User: How can an antibody grip a site where greasy helical side chains lie among charged residues and beside a polar loop? My target is Head completion protein.

Target: MTRQEELAAARAALHDLMTGKRVATVQKDGRRVEFTATSVSDLKKYIAELEVQTGMTQRRRGPAGFYV

Starting Fv: VH: EVQLVQSGAEVKKPGESLKISCKGSGYSSDAKLIGWVRQMPGKGLEWMGDIVLETGSPTYSEKFKVQVTISADKSISTAYLQWSSLKASDTAMYYCARQDYKEDEDSTGAFQYWGQGTLVTVSS VL: DIVMTQTPLSLSVTPGQPASISCRSSQSLLNSDGTTFLHWYLQKPGQSPQLLIYKVSNRASGVPDRFSGSGSGTDFTLKISRVEAEDVGVYYCSQRSPSSVTFGQGTKVEIK

The predicted pose of the binder on its target:
């Protein structure tokens, strides 16, 4: 599973929790990880980490001056 | 407190493109869904889709998913609804609405805040 | 998609009298965590919709206690114990699920 696929799954999990699922499950580093309403901050942290990893690749290939 | 301010009314011709906006103020939750709701003249409410502001990830109604694009710019707390080619049947009032999510399960799960609406008129 | 059906579609009420609106969903709205994302909105003439009741029975901030919601599964009811002139407008029930939001057809409430 690529980092971009992991990012898409994590974003879908956040949406699932916001819209009525009690548990949202993703694969993280080959393991199943469950998120609930009380662990949304952990899910947001994981999403932010993945955004950096995929965004760092994107920044290195994107035009200079669009990054801070 | 929380306010959603939409872009102004539009008068367009069939085939033209359009992008309308919904800007929020009062950022105070763990995550936010911004939904778009259509109301045709004299008709009820129809959900078109929503977007998680923090991730930019949209979800579409099956009816609307090939007709419109929903996007967001979280740096300015703004969501967008966009048509590449308007039809006369797109004449309607368009509302944005915000559903907040809070970690502690007190979340309403509802559209708690609504914009003032953007009237789109498409006529030849 | 989950179909939401309201009855009646129109209601004419004498001021001070009660009113009741029914909402039925095509499938159960009970989530696995015991919550039910069944909501009621009011759209007053010329205004945006506003949230009245969320999760079946919870009044939104600023909503008078003459409004109450009840129900479970597929059958839900909004009651107004004493209708006032400011209560006129169109009432919508709504469901929220991961895949969609759907609204009932609306119930127009008027004063006789």

Advisor: It has to cover the nonpolar surface while giving polar groups partners or access to water. All structures and outcomes here are computational predictions, judged at the interface, rather than measurements. H: and L: mark the binder's heavy and light chains, target residues have no prefix, and numbering is sequential along each chain. Each candidate is compared with the incumbent, the best design so far.

User: H:Gly109, in CDR-H3, has no steady target contact. Would the binder bind better or worse after H:p.Gly109Pro?

Advisor: Better, by prediction, and this candidate becomes the incumbent. Proline rests against Thr19, which loses its contacts with L:Phe37 and L:Pro98. The ring probably supplies packing surface and may stiffen the loop.

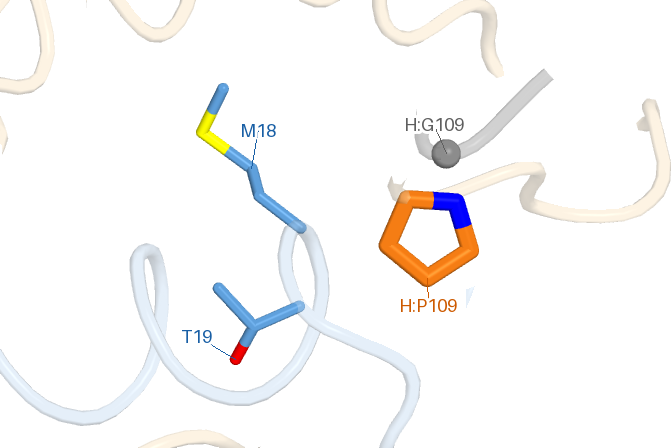
H:p.Gly109Pro, with the old residue gray, the new one orange, and target residues Met18 and Thr19 blue. Dashes in these pictures mark polar contacts in a single prediction; the description keeps to bonds found in a majority of the models.

User: H:Ala31, in CDR-H1, touches Met18. Tell me whether H:p.Ala31Leu leaves binding better or worse.

Advisor: Far better in the model, so it is carried forward too. Leucine reaches both Met18 and Lys44. H:Tyr101 gains Leu17, and H:Glu103 trades Thr38 for Val40 and a salt bridge with Lys44. The H:Asp30 backbone hydrogen bond to Lys44 and the H:Thr55 contact with Ile47 disappear. The larger side chain plausibly fills space between the helices.

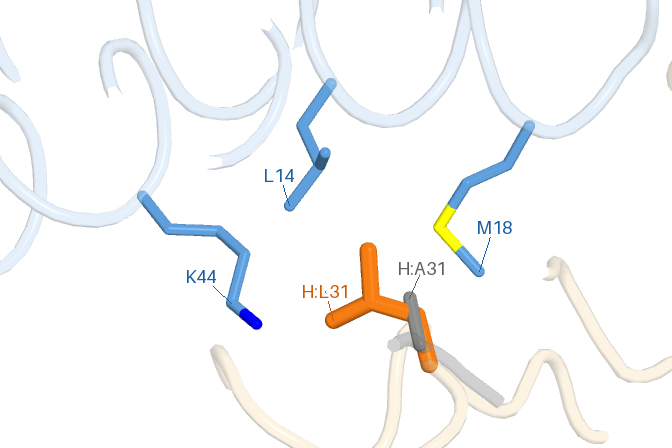
H:p.Ala31Leu with Leu14, Met18 and Lys44.

User: H:Val52, in CDR-H2, lies against His15 and Met18. How does H:p.Val52His affect the thermodynamic favourability of binding?

Advisor: It is predicted to drop sharply. The candidate cannot be placed reliably on the target, so its contacts are unknown. A bulkier, polar ring may not fit where valine does.

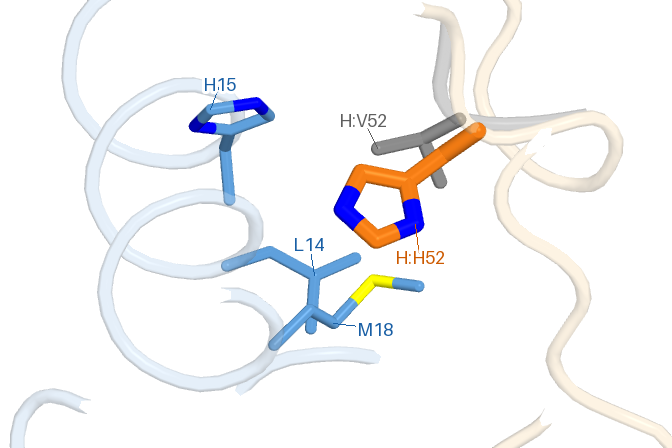
H:p.Val52His laid onto the incumbent's pose, with Leu14, His15 and Met18.

User: L:Asp33, in CDR-L1, leans on Arg22 and forms a salt bridge with it. Evaluate the effect of L:p.Asp33Asn on affinity.

Advisor: No discernible effect is predicted, and the incumbent stays. Asparagine keeps the packing without the salt bridge, suggesting that this charge pair adds little.

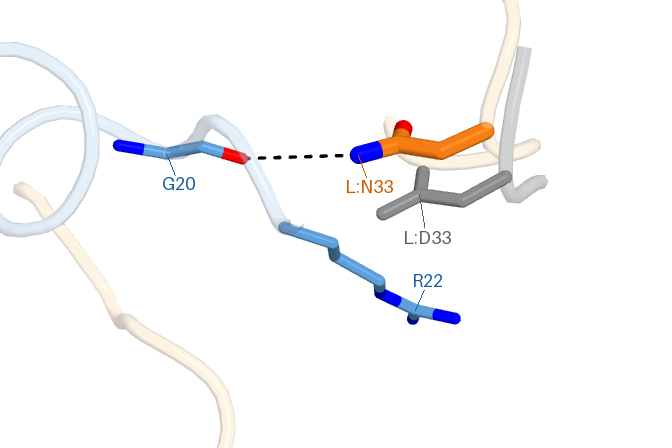
L:p.Asp33Asn with Gly20 and Arg22.

User: Does L:p.Asp33Glu, lengthening that same partner of Arg22, hurt binding?

Advisor: No, modelled binding is essentially unchanged, and aspartate stays. Glutamate keeps both interactions and adds a hydrogen bond to the Arg22 backbone, perhaps offset by the cost of ordering a longer side chain.

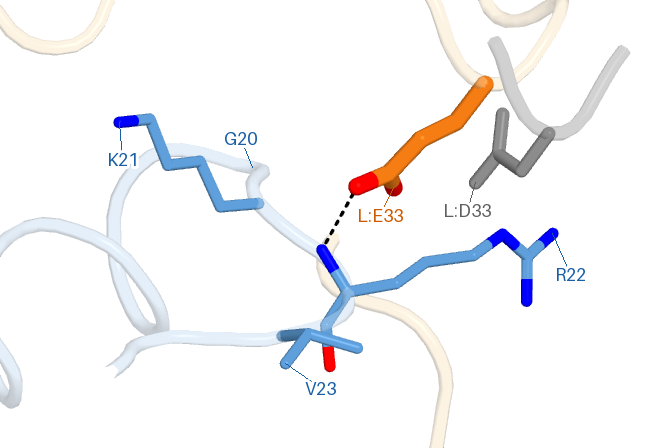
L:p.Asp33Glu with Gly20, Lys21, Arg22 and Val23.

User: L:Arg96, in CDR-L3, presses against Thr19. Would binding be better or worse after L:p.Arg96Ser?

Advisor: Far worse, according to the prediction. Serine makes no lasting target contact, H:Pro109 leaves Thr19, and a salt bridge between H:Asp106 and Arg22 is lost. Arginine's length may both cover Thr19 and support CDR-H3.

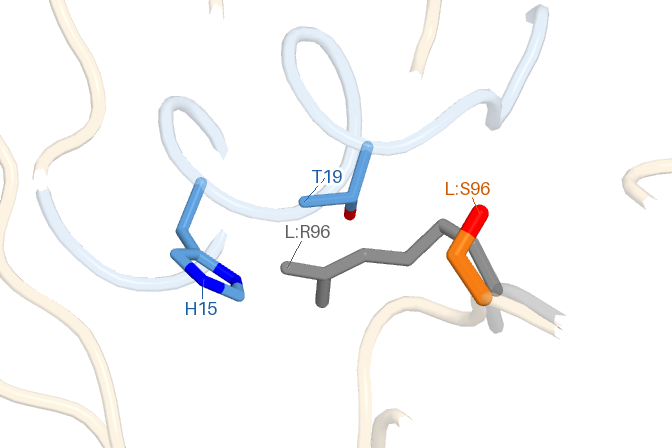
L:p.Arg96Ser with His15 and Thr19.

User: H:Leu33, in CDR-H1, only grazes His15, Met18 and Thr19. Does H:p.Leu33Trp leave binding better or worse than the incumbent's?

Advisor: Much worse, as computed. No trustworthy arrangement of the complex emerges, so the reason is a guess: light contact need not mean room for an indole ring.

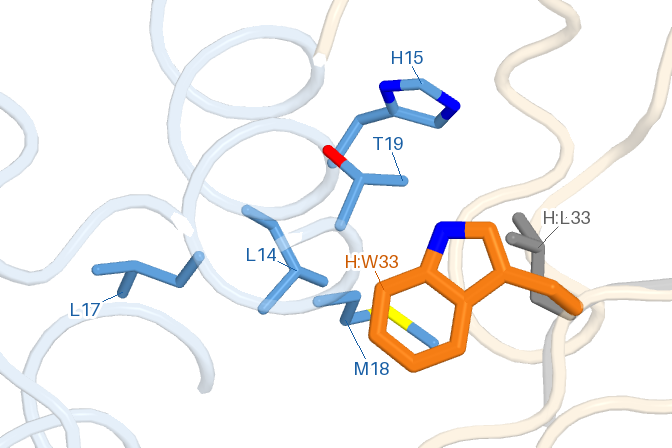
H:p.Leu33Trp laid onto the incumbent's pose, with Leu14, His15, Leu17, Met18 and Thr19.

User: Returning to the arginine against Thr19, how does L:p.Arg96His affect the favourability of binding?

Advisor: It falls steeply in the model. Histidine has no steady hold on the target. The H:Pro109 and H:Asp106 contacts go again, along with a backbone hydrogen bond between H:Asp104 and Ala37. A compact ring apparently cannot replace arginine's reach.

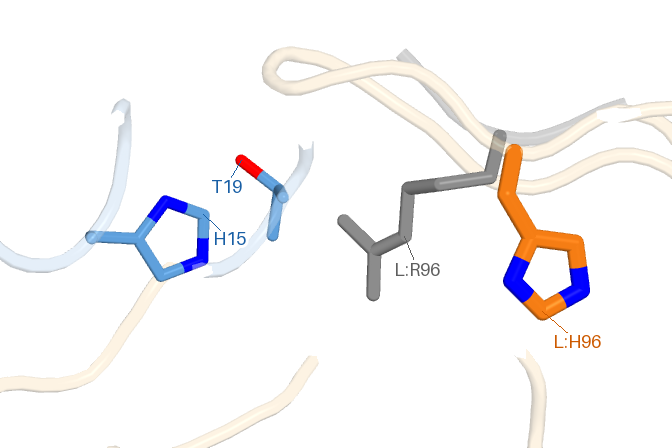
L:p.Arg96His with His15 and Thr19.

User: L:Phe37, in CDR-L1, covers Gly20. Evaluate the effect of L:p.Phe37Ser on affinity.

Advisor: Predicted affinity decreases. Serine loses contact, while H:Asp106, H:Pro109 and L:Pro98 lose their respective interactions with Arg22, Thr19 and Lys21. Glycine leaves its backbone accessible, and an aromatic face probably suits that surface while bracing nearby loops.

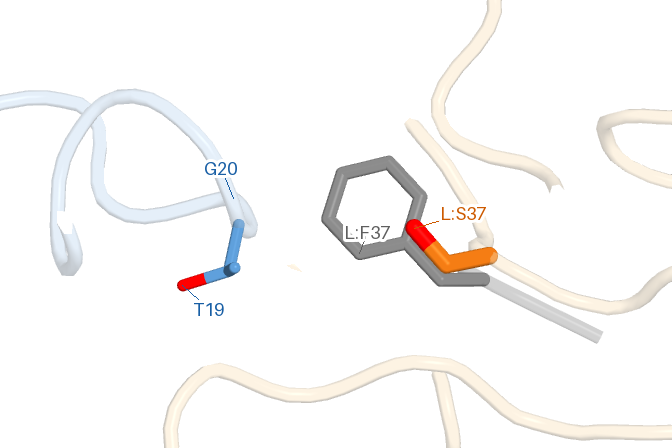
L:p.Phe37Ser with Thr19 and Gly20.

User: H:Thr59, in CDR-H2, touches His15 and hydrogen-bonds to it. Does H:p.Thr59Val hurt binding?

Advisor: No, binding is expected to be about the same, and threonine stays. Valine keeps the packing, though the hydrogen bond and the H:Asp106 salt bridge vanish. Shape may matter more here than the hydroxyl.

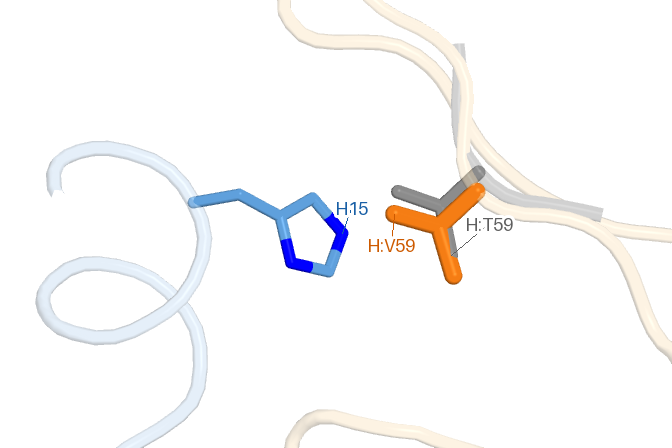
H:p.Thr59Val with His15.

User: Would binding be better or worse after L:p.Arg96Lys, which keeps a positive charge where arginine meets Thr19?

Advisor: Worse, the prediction says. Lysine only brushes Thr19, and the H:Pro109 and H:Asp106 contacts are lost. Its length and charge may explain a milder loss than with serine or histidine, but arginine's broad guanidinium group seems to matter too.

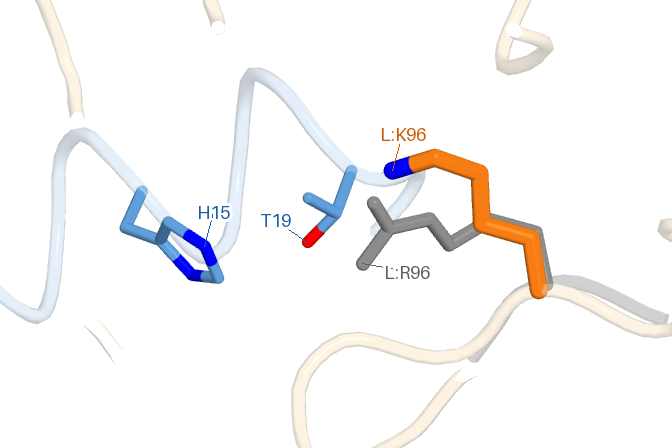
L:p.Arg96Lys with His15 and Thr19.

User: L:Ser97, in CDR-L3, scarcely reaches Thr19. Tell me whether L:p.Ser97Asp leaves binding better or worse.

Advisor: Neither; predicted binding looks about equal, so the incumbent stands. Aspartate is just as marginal a neighbour of Thr19, probably too peripheral to matter.

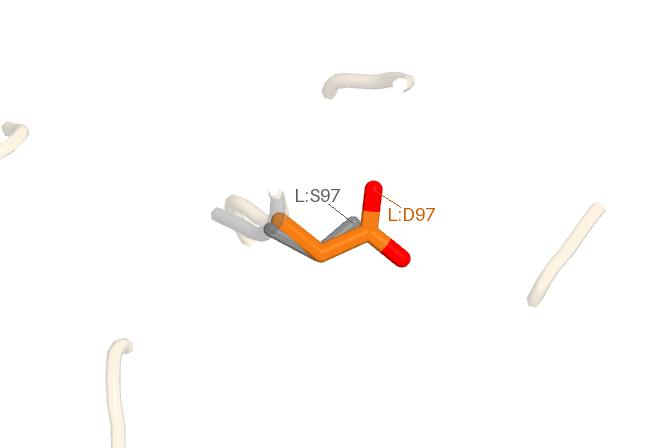
Close-up of L:p.Ser97Asp, with no target residue near enough to draw.

User: H:Glu105, in CDR-H3, skims Ala37. How does H:p.Glu105Lys affect the favourability of binding?

Advisor: It is essentially unaffected in the model, and the substitution is not kept. Lysine also just skims Ala37. Tolerance of a reversed charge suggests a side chain facing mostly water.

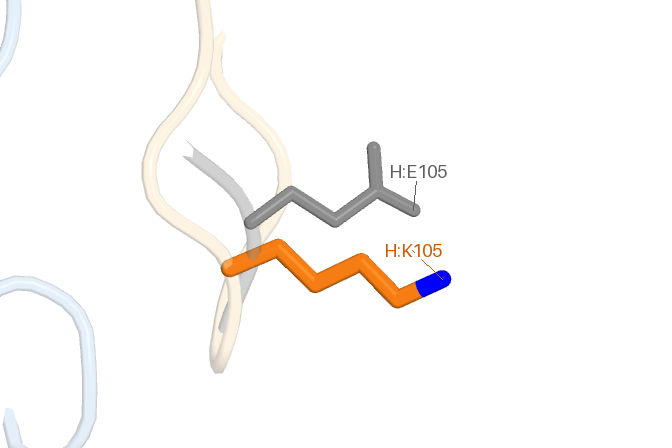
Close-up of H:p.Glu105Lys, with no target residue near enough to draw.

User: L:Pro98, in CDR-L3, sits against Lys21. Evaluate the effect of L:p.Pro98Tyr on affinity.

Advisor: There is no discernible effect on computed affinity, so proline remains. Tyrosine spreads across Thr19, Gly20 and Lys21, but H:Pro109 loses Thr19 and H:Asp106 loses its salt bridge. Gains and losses may cancel.

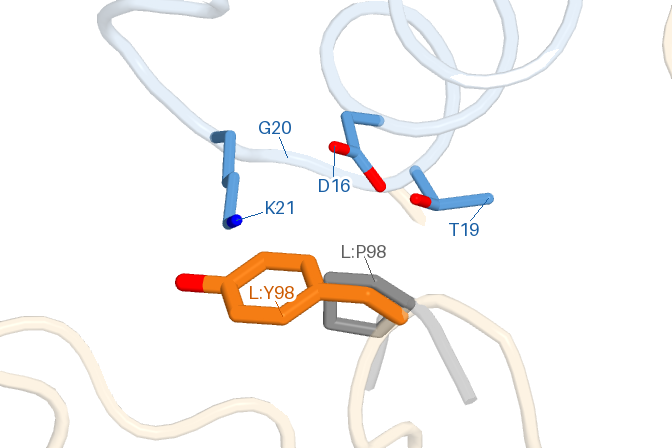
L:p.Pro98Tyr with Asp16, Thr19, Gly20 and Lys21.

User: H:Leu31 contacts Met18 and Lys44. Does H:p.Leu31Ile hurt binding?

Advisor: Yes, it is predicted to hurt. Isoleucine keeps both contacts and adds Leu14. The H:Asp106 salt bridge goes, but that also happens in candidates that fare no worse, so the contacts do not explain this result. Branching nearer the backbone may fit less comfortably.

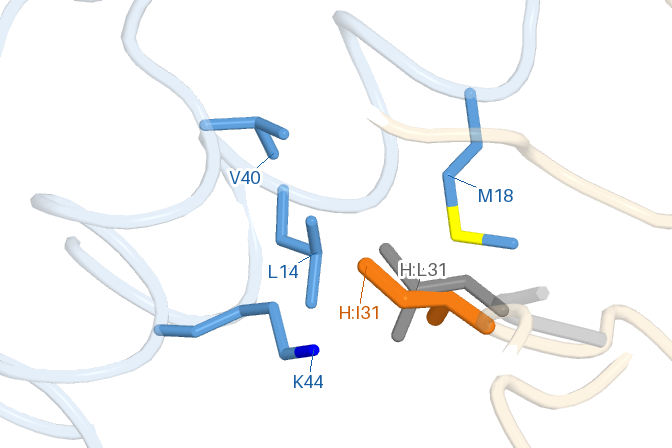
H:p.Leu31Ile with Leu14, Met18, Val40 and Lys44.

User: Which design is best overall?

Advisor: The one carrying H:p.Gly109Pro and H:p.Ala31Leu. It is predicted to bind far better than the start, with a confidently modelled interface.

Its sequence: VH: EVQLVQSGAEVKKPGESLKISCKGSGYSSDLKLIGWVRQMPGKGLEWMGDIVLETGSPTYSEKFKVQVTISADKSISTAYLQWSSLKASDTAMYYCARQDYKEDEDSTPAFQYWGQGTLVTVSS VL: DIVMTQTPLSLSVTPGQPASISCRSSQSLLNSDGTTFLHWYLQKPGQSPQLLIYKVSNRASGVPDRFSGSGSGTDFTLKISRVEAEDVGVYYCSQRSPSSVTFGQGTKVEIK

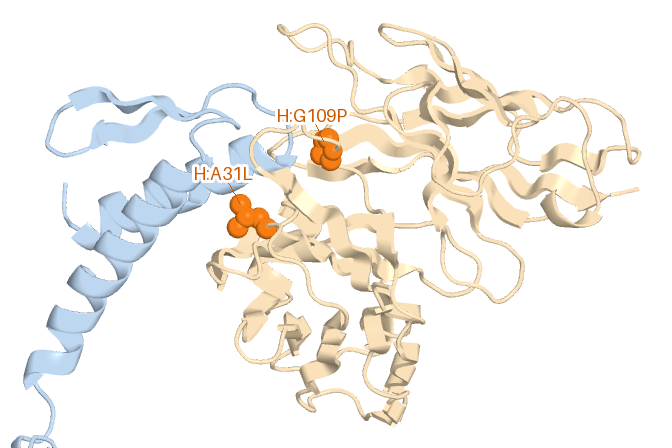
The whole complex, with the target pale blue, the binder pale orange, and H:Leu31 and H:Pro109 as orange spheres.

User: What does this target want from a binder?

Advisor: The predictions favor closely fitted nonpolar side chains around Met18: H:Leu31, in preference to alanine or isoleucine, and a compact H:Val52. Along Thr19 and Gly20, they favor the ring of H:Pro109, the reach of L:Arg96 and an aromatic L:Phe37.

Other modelled contacts are untested by substitution. H:Tyr101 spans Leu17, Met18, Ala37 and Val40, while H:Glu103 pairs with Lys44. Hydrogen bonds link H:Asp50 to His15, and H:Gln99 and H:Ser107 to the Met18 backbone.

The charge changes tried at L:Asp33, L:Ser97 and H:Glu105 make little predicted difference, and an added contact does not assure a gain. The predictions argue against bulky rings at H:Leu33 or H:Val52, against shrinking L:Phe37, and against replacing L:Arg96, even with lysine.